# Mutating a minibinder against a nucleotidyltransferase domain-containing protein

The target is a nucleotidyltransferase domain-containing protein from the TACK group, possibly a single domain of it.

Target sequence: MDKHIIMDALERRKIHDNLGSYLEKIKMLILKVDPKAEIYLFGSVAEKKHTYSSDVDILVVTKENKLKILNELVKEEFTNFFEIHIKKPEEIGWYKKMAKLIRIF

Starting minibinder: MLSFEEFMRELSRRYKLFSSDDAAALWAIVQQLAKAAAKSPGGRSSAAYKFRRVLRQLSSDDDDDEETEDDVAEVLQIFESNRRGFRLEQ

The predicted pose of the binder on its target:
């Protein structure tokens, strides 16, 4: 088995087992750029249909330049295991209509 | 073989990033990812997975259509094929 596949599986398990702590870290990274950002959990994790192989879907609603948010997120390796969607307030119509959103901060 | 500058110029052209703020932000992100790729090969923790996320953010609002994913995959392939030759700042 590829060493990287095993290490990814271990890290993913660690993230899911400690999800609240990692969500707090994501919050701190995002709020550094935009203290008024709204952060939501959605997708399989929010619907409680996830497995350890599932990515954790995050919606970030911000008026700031999303590339500044992305710049902070890419500094941390663990963010690889999150699917992060960065949208302006006027762009979230689909999410409000089609997804179960859980505000996490 | 593309230099880092040539790669960044192509990205800006493909994603229509013409403002200096957007170009500078993208440059910083991709440079970090290229440096990280040199240090940490493979897997979900790889810079390639992070770059895929960035590219989806640059795409249109219809992020999950087949054409968007094909464009993202093409850019990722160009990045991976050329990144070993990039001359990066400290």
């Amino acid at each position: 088995m590829d060493k990287h596949i095993i290490m990814d599986a271990l890290e993913r398990r660690k993230i899911h087992d400690n999800l609240g702590s990692y969500l707090e870290k994501i919050k701190m990274l995002i709020l550094k750029v935009d203290p008024k950002a709204e952060i939501y959990l959605f997708g399989s994790v929010a619907e409680k249909k996830h497995t350890y192989s599932s990515d954790v879907d995050i919606l970030v609603v911000t008026k700031e330049n999303k590339l500044k948010i992305l710049n902070e997120l890419v500094k941390e390796e663990f963010t690889n295991f999150f699917e992060i969607h960065i949208k302006k307030p006027e762009e979230i119509g689909w999410y409000k209509k089609m997804a179960k959103l859980i505000r996490i901060f | 073989m593309l230099s880092f500058e040539e790669f960044m110029r192509e990205l800006s052209r493909r994603y229509k990033l013409f403002s200096s703020d957007d170009a500078a932000a993208l440059w910083a992100i991709v440079q970090q990812l290229a440096k990280a790729a040199a240090k940490s090969p493979g897997g979900r923790s790889s810079a390639a997975y992070k770059f895929r996320r960035v590219l989806r953010q640059l795409s249109s609002d219809d992020d999950d259509d087949e054409e968007t994913e094909d464009d993202v995959a093409e850019v990722l392939q160009i990045f991976e094929s050329n990144r070993r030759g990039f001359r990066l700042e400290q």

All structures and outcomes here are computed predictions, and none has been tested by experiment.

## 1. Ser45Gln/Gln57Met

Both mutations lie in the binder's third helix. Ser45 has no lasting contact, whereas Gln57 rests against the target's Leu70 and Ile86, hydrogen bonds to the backbone of Ile84 and Ile86, and bonds through its own backbone to Lys66.

The mutant scores below the starting design and cannot be placed reliably on the target. Methionine lacks the amide that lets glutamine pair with an exposed strand backbone, which may explain the loss, although Ser45Gln could contribute.

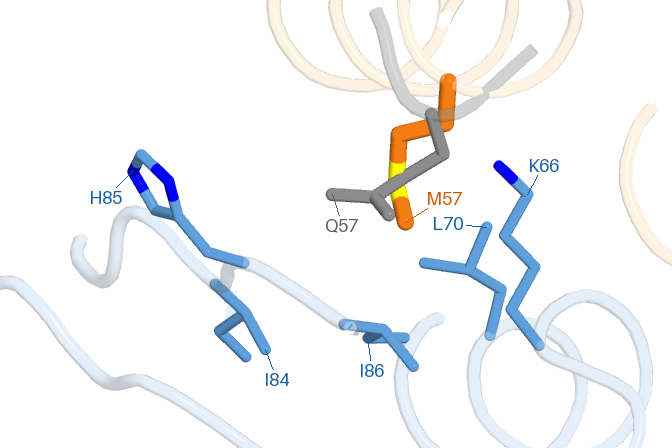
Gln57Met beside the target's Lys66, Leu70, Ile84 and Ile86, with the old side chain gray, the new one orange and target residues blue. Each close-up shows one of several predicted models, with close polar atoms joined by dashes; the description keeps to bonds found in a majority of the models.

## 2. Arg56Tyr/Asp63Trp

Arg56, in the third helix, only grazes the target's Glu83. Asp63, in the following loop, has no steady partner.

Predicted affinity is essentially unchanged, and the starting design is kept. Tyr56 makes no lasting contact, Trp63 brushes the target's Glu83, His85 and Lys87, and the binder's Arg44 reaches target His4. The new rings probably bury too little surface to matter.

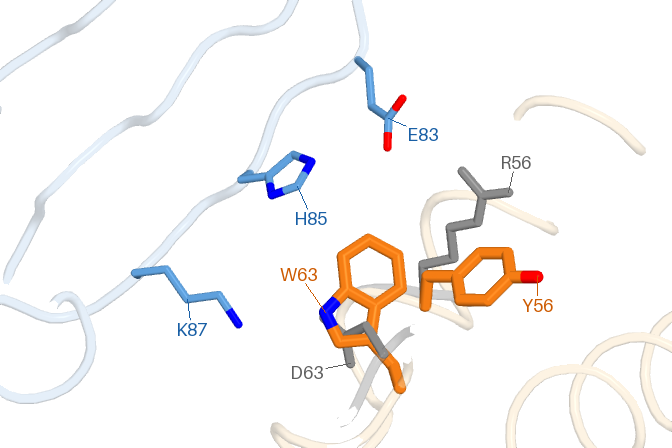
Asp63Trp and Arg56Tyr with the target's Glu83, His85 and Lys87.

## 3. Ile29Met/Arg53Leu

Ile29, in the second helix, lies against Leu67, Leu70, Asn71 and Val74 on one face of a target helix. Arg53, in the third, hydrogen bonds to the backbone of target Phe82.

This pair is predicted to impair binding, and the complex has no dependable arrangement. Flexible methionine may fit less snugly than branched isoleucine, and a leucine side chain cannot hydrogen bond. Either could be responsible.

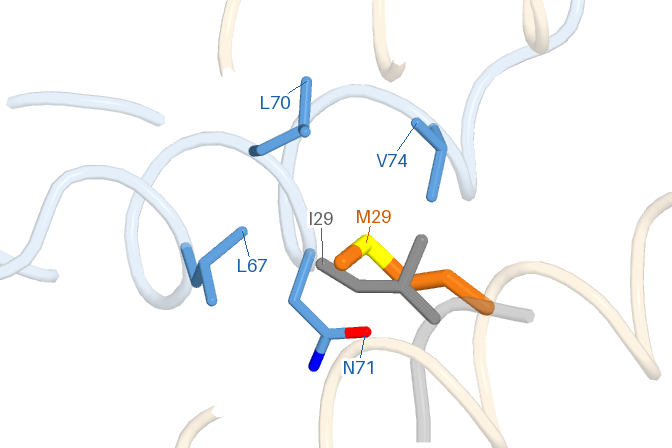
Ile29Met with the target's Leu67, Leu70, Asn71 and Val74.

## 4. Val54Thr/Val75Leu

The binder's Val54, in the third helix, lightly touches the target's Leu70 and Val74. Its Val75, in the fourth helix, makes no regular contact with the target.

Predicted affinity decreases sharply, and the binder's position becomes uncertain. Such sparse contacts do not explain so large a drop. A hydroxyl in hydrophobic surroundings, or disturbed packing within the binder, might be the cause.

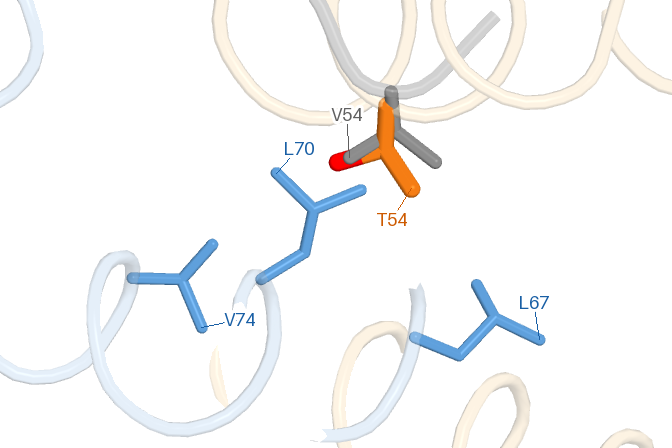
Val54Thr near the target's Leu67, Leu70 and Val74.

## 5. Gly42Glu/Gln57Met

Gly42 sits in a binder loop that skims the target's His4. Gln57 bridges the target's helix at Leu70 and its strand at Ile84 and Ile86.

The mutant is predicted to bind much more weakly, with no trustworthy docking. Both mutants containing Met57 have now lost ground, consistent with a need for the glutamine amide. Replacing glycine may also strain the loop, and neither mutation is tested alone.

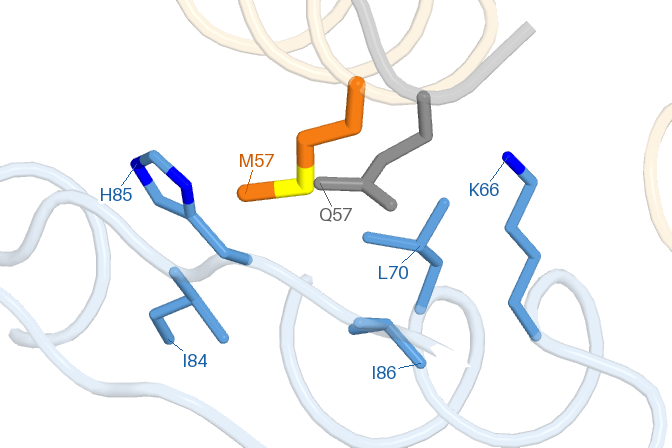
Gln57Met with the target's Lys66, Leu70, Ile84, His85 and Ile86.

## 6. Ala28Val/Leu58Ile

Ala28, in the second helix, just reaches the target's Asn71, while Leu58, in the third, leans on target Leu67.

Together the mutations score below the starting design and leave the binding mode unresolved. Both new side chains branch at the β-carbon, which helices tend to disfavor, and isoleucine may lack the shape to meet Leu67 as leucine does.

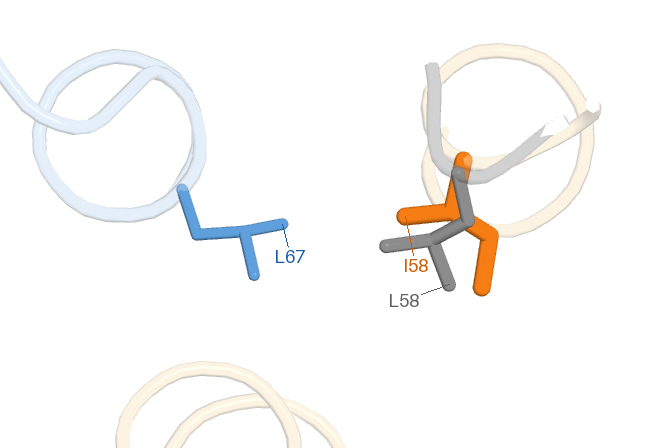
Leu58Ile beside the target's Leu67.

## 7. Gln32Thr/Ala36Gln

These positions are one turn apart in the second helix. Gln32 hydrogen bonds to the target's Asn71, and Ala36 has no stable contact.

Predicted affinity increases, making this the best design so far. Thr32 gives up the hydrogen bond but settles against target Val74, while the longer Gln36 bonds to that residue's backbone. The binder's Pro41 also meets target His4. Engaging both the side chain and backbone of Val74 probably helps, though the credit belongs to the pair.

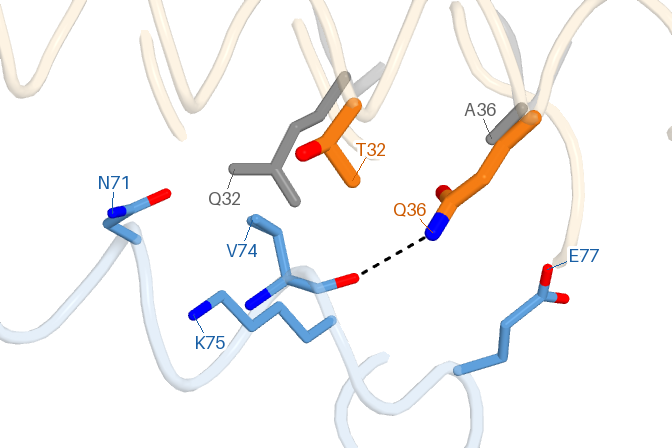
Gln32Thr and Ala36Gln with the target's Asn71, Val74, Lys75 and Glu77.

## 8. Leu58Tyr

The binder's Leu58 makes a hydrophobic contact with the target's Leu67.

Tyrosine here is predicted to impair binding. It retains Leu67, adds contact with target Lys66 and bonds to that lysine through its backbone. Elsewhere, binder Leu26 reaches Leu67 and Thr32 engages the target's Asn71 and Lys75, but Ile29 leaves target Leu70 and Pro41 leaves His4. The ring seems to shift the helices at the expense of a hydrophobic contact. As with isoleucine, leucine's particular shape may be what is missing.

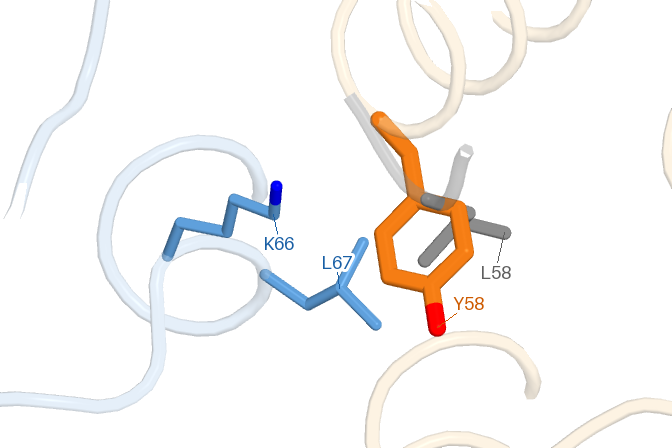
Leu58Tyr with the target's Lys66 and Leu67.

## 9. Gly43Trp/Asp62Tyr

Both positions are in binder loops. Gly43 has no persistent contact, and Asp62 lies near the target's like-charged Glu91.

The mutant scores below the best design so far. Neither ring finds a steady partner, and although binder Tyr49 gains target Asn80, Pro41 loses His4. Any relief of charge repulsion may be outweighed by exposed aromatic surface or the loss of a flexible glycine.

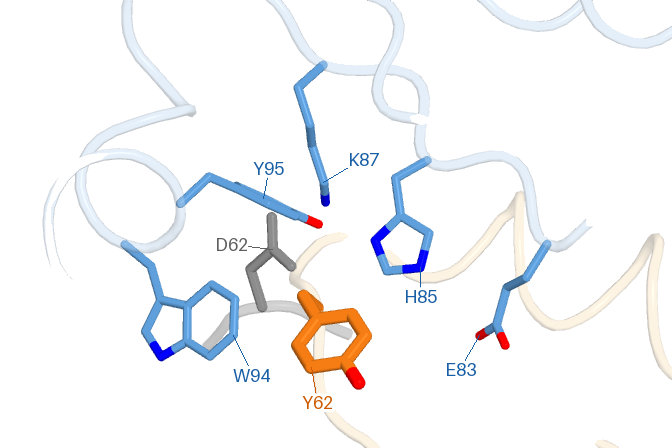
Asp62Tyr, with the old binder laid onto the new pose, near the target's Glu83, His85, Lys87, Trp94 and Tyr95.

## 10. Ile29Pro

In the best design so far, Ile29 of the second helix contacts the target's Leu67, Leu70 and Asn71.

Predicted affinity decreases greatly, and no credible complex emerges. Proline has no backbone NH to continue a helix's hydrogen bonding, so it probably distorts the helix while also removing a well-fitted hydrophobic side chain.

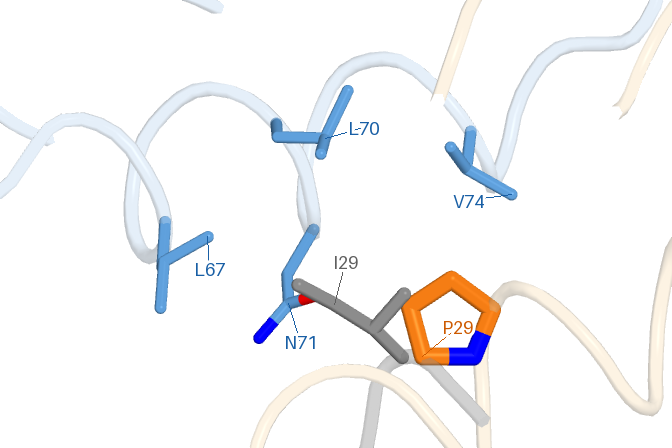
Ile29Pro with the target's Leu67, Leu70, Asn71 and Val74.

## 11. Asp21Glu/Leu33Phe

Asp21, early in the second helix, makes glancing contact with the target's Lys68. Further along, Leu33 sits against target Val74.

The mutant is predicted to bind far more weakly and has no well-defined placement. Glutamate preserves the charge at position 21, so crowding by the rigid phenylalanine ring is the likelier cause, but this pair alone cannot establish that.

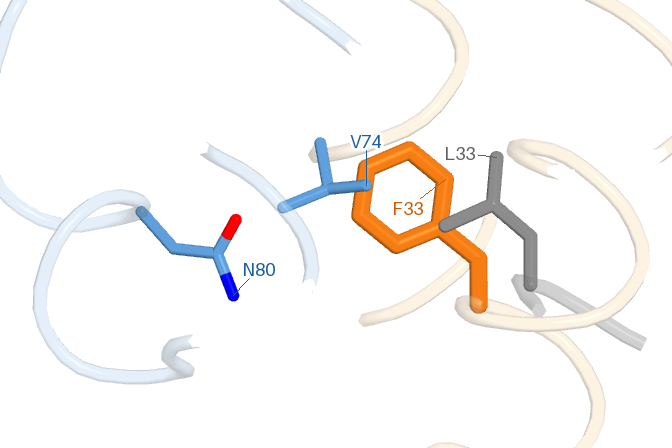
Leu33Phe with the target's Val74 and Asn80.

## 12. Asp21Glu/Ala28Ser

Asp21Glu is now paired with a different mutation in the second helix. Asp21 and Ala28 only just reach the target's Lys68 and Asn71, respectively.

The combination is predicted to improve binding and becomes the best design so far. Glu21, longer by one methylene, lies along Lys68 and forms a salt bridge with it, while the Ser28 hydroxyl bonds to Asn71. Both turn marginal contacts into specific ones, though their shares are unknown. Glu21 is evidently tolerated, which points further toward Phe33 in the previous mutant.

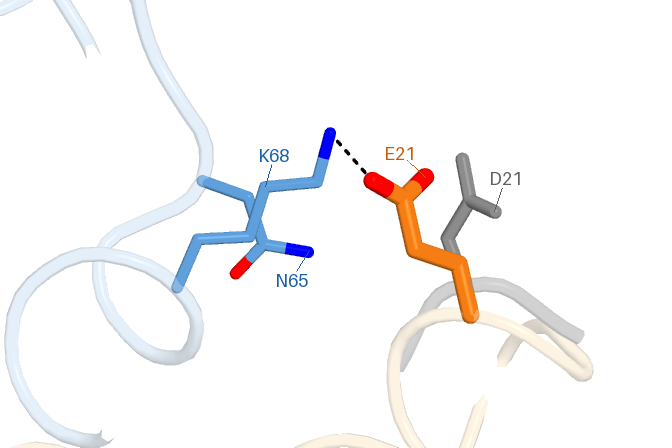
Asp21Glu with the target's Asn65 and Lys68.

## 13. Met1Ser/Ala25Leu

The binder's N-terminal Met1 has no steady contact. Ala25, in the second helix, touches the target's Leu67.

This mutant is predicted to bind more tightly, and both mutations are carried forward. Ser1 remains unengaged, whereas Leu25 spreads across the target's Leu67, Lys68 and Asn71. Binder Lys50 gains a hydrogen bond to target Thr79, and Glu21 loses its close packing with Lys68. Leucine probably fills space that alanine left empty, although it is not tested separately.

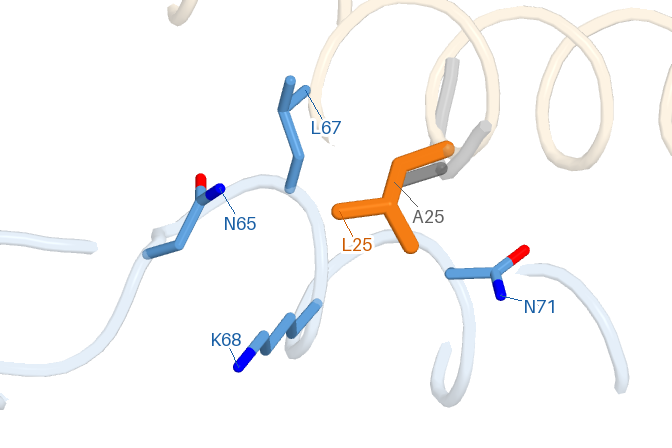
Ala25Leu with the target's Asn65, Leu67, Lys68 and Asn71.

## 14. Ser46Arg

Ser46, near the start of the third helix, hydrogen bonds to the target's Asn80.

With arginine here, predicted affinity decreases. Arg46 forms a salt bridge with target Asp8 and binder Leu17 reaches Leu67, but the Asn80 bond disappears, Ile29 loses target Leu67 and Gln57 loses Ile86. The long side chain may displace the binder, trading hydrophobic contacts for an ion pair that is worth little near solvent.

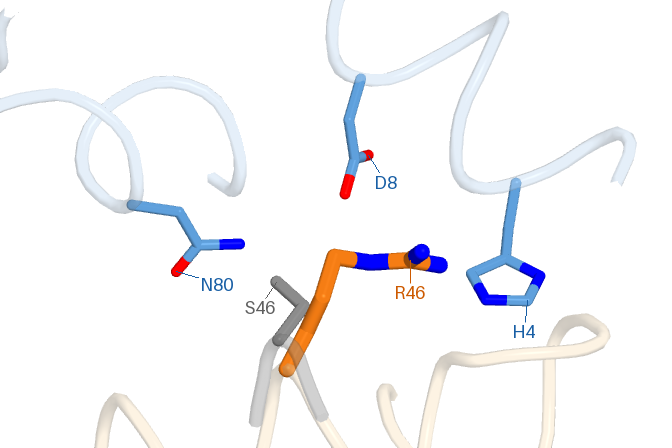
Ser46Arg with the target's His4, Asp8 and Asn80.

## 15. Ile29Tyr/Pro41Tyr

The binder's Ile29 contacts the target's Leu67, Leu70, Asn71 and Val74. Pro41, in the loop after the second helix, rests on target His4.

The mutant scores far below the best design so far. Tyr41 touches the target's His4 and Met7, and Tyr29 gains a backbone hydrogen bond to Asn71 but loses Leu67. Binder Lys50 also releases the target's Glu76 backbone, and Gln57 leaves Ile86. Tyr41 may share the blame, but results with methionine, proline and tyrosine together suggest that position 29 needs isoleucine's shape.

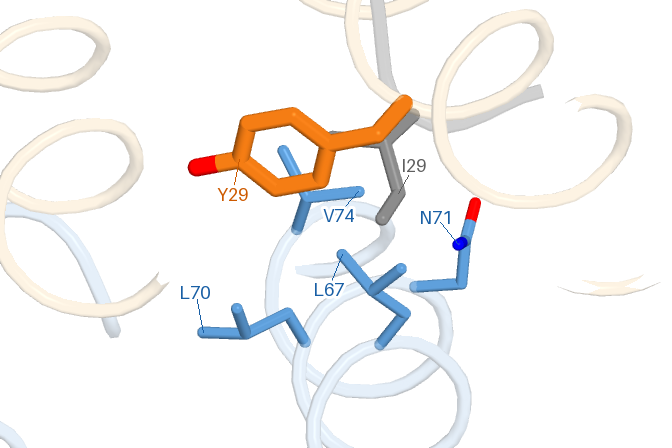
Ile29Tyr with the target's Leu67, Leu70, Asn71 and Val74.

## 16. Pro41Gly/Arg53Lys

Pro41 contacts the target's His4. Arg53, in the third helix, forms a salt bridge with target Asp55, bonds to the backbone of Asn80 and Phe82, and lies against Glu83.

Predicted binding hardly changes, and the mutations are not kept. Lys53 reproduces arginine's contacts and adds a salt bridge to Glu83, while Gly41 loses His4. At target Asn80, binder Ser46 gains packing and Lys50 loses a hydrogen bond. Unless the effects cancel, lysine can stand in for arginine and the His4 contact matters little.

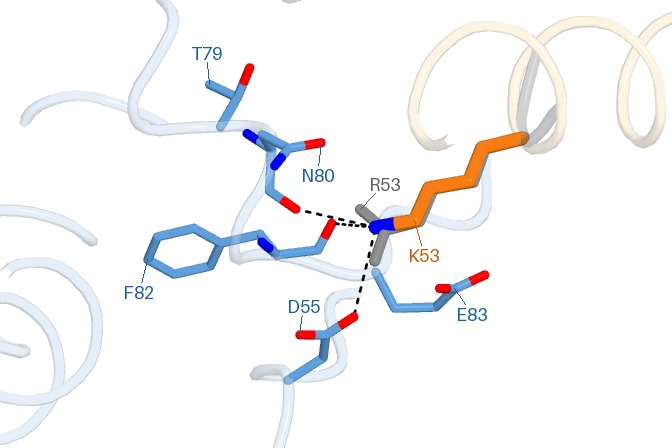
Arg53Lys with the target's Asp55, Thr79, Asn80, Phe82 and Glu83.

## 17. Arg53Tyr

This mutation replaces the binder's Arg53 alone, with its links to the target's Asp55, Asn80, Phe82 and Glu83.

Predicted affinity increases, and the mutant becomes the best design so far. Tyr53 abandons those partners to lie against target Leu70 and hydrogen bond to the Ile84 backbone. Binder Gln57 gives up its own Ile84 bond and its packing with Ile86, and Gln36 leaves target Glu77, while Leu17 and Tyr49 gain Leu67 and Asn80, respectively. Tyrosine probably suits the site because it both covers hydrophobic surface and bonds to the strand. Neither lysine nor leucine combines these abilities as well.

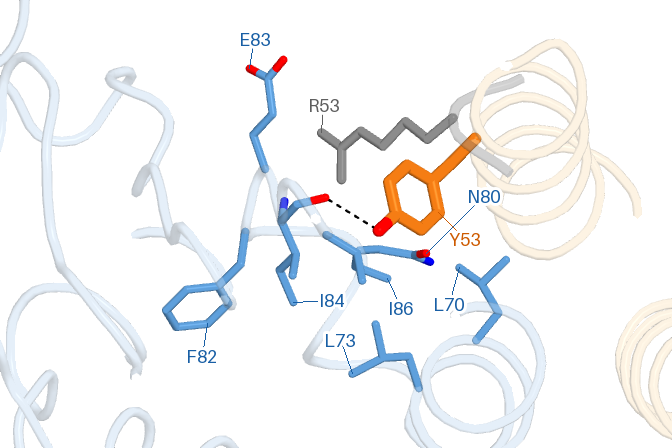
Arg53Tyr with the target's Leu70, Asn80, Phe82, Glu83 and Ile84.

## 18. Ser46Arg/Tyr53Lys

In the third helix, Ser46 now only brushes the target's Asn80, while Tyr53 contacts Leu70 and the Ile84 backbone.

The pair is predicted to impair binding severely. Arg46 merely skims the target's His4, Asp8 and Asn80. Lys53 bonds to the backbone of Asn80 and Phe82 and pairs with Glu83, and binder Gln36 and Gln57 recover target Glu77 and Ile84, respectively. Both mutations probably contribute, since Arg46 was unfavorable alone and Lys53 forfeits the ring's contact with Leu70.

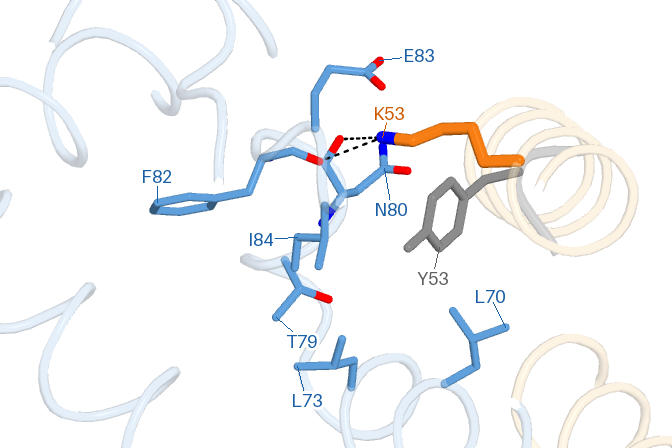
Tyr53Lys with the target's Leu70, Asn80, Phe82, Glu83 and Ile84.

## 19. Leu33Phe/Ser40Lys

Leu33, in the second helix, contacts the target's Val74. Ser40, in the next loop, has no lasting partner.

The mutant is predicted to bind more weakly and is set aside. Phe33 still meets Val74, and Lys40 grazes target Glu77. Binder Gln36 and Gln57 regain contacts, but Tyr49 loses target Asn80 and Lys50 loses its bonds to Glu76 and Thr79. Phenylalanine may crowd the neighboring helix, which would fit both mutants containing it, though it is never isolated.

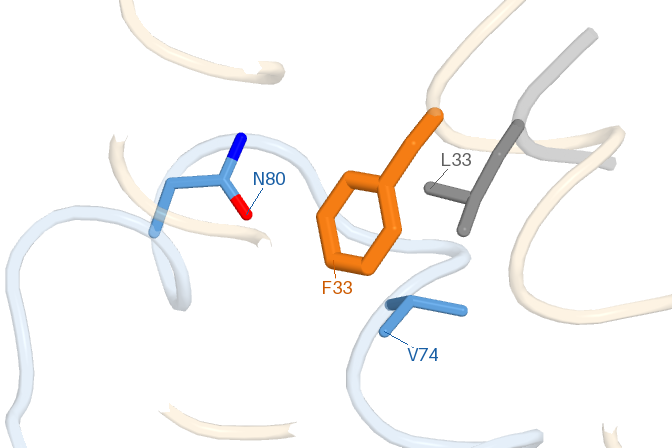
Leu33Phe beside the target's Val74 and Asn80.

## The final design

The best design overall is mutant 17, carrying Met1Ser/Asp21Glu/Ala25Leu/Ala28Ser/Gln32Thr/Ala36Gln/Arg53Tyr. It scores far above the starting design, and its interface is predicted with confidence.

Final sequence: SLSFEEFMRELSRRYKLFSSEDAALLWSIVQTLAKQAAKSPGGRSSAAYKFRYVLRQLSSDDDDDEETEDDVAEVLQIFESNRRGFRLEQ

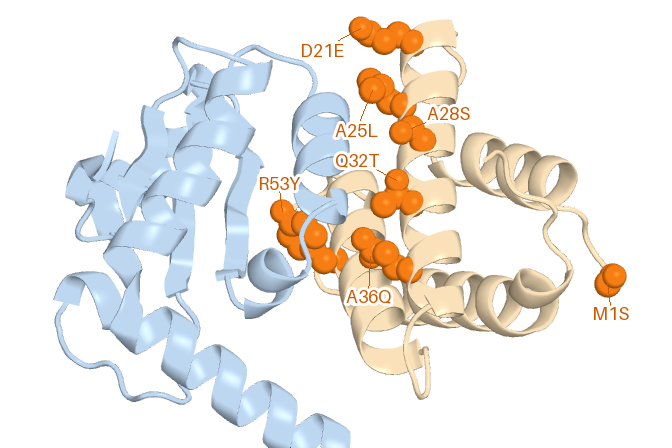
The final complex, with the target pale blue, the binder pale orange and side chains that differ from the start shown as orange spheres.

## What the predictions favor against this target

The interface centers on the target's Leu67, Leu70 and Val74, a hydrophobic stripe along one helix. The predictions favor covering it with aliphatic side chains: binder Leu25 and Leu58 at Leu67, Ile29 at Leu70 and Val74, and Leu33 at Val74, assisted by Thr32. At binder position 53 they favor tyrosine, whose ring meets Leu70 while its hydroxyl can reach the target's Ile84 backbone.

Around this stripe, the favored designs use polar side chains of suitable length. Binder Glu21 pairs with target Lys68 and joins Asp22 in bonding to Asn65, Ser28 bonds to Asn71, and Gln36 reaches the Val74 backbone. Binder Lys50 ties together the target's Glu76, Thr79 and Asn80, and glutamine is preferred to methionine at position 57. Much of this evidence comes from paired mutations, so individual contributions remain uncertain.

The predictions argue against proline in the contact helix, aromatic rings at binder positions 29, 33 and 58, and arginine at position 46. Large residues added to the loops bring no predicted gain, and new salt bridges do not appear to compensate for lost contact with the hydrophobic stripe.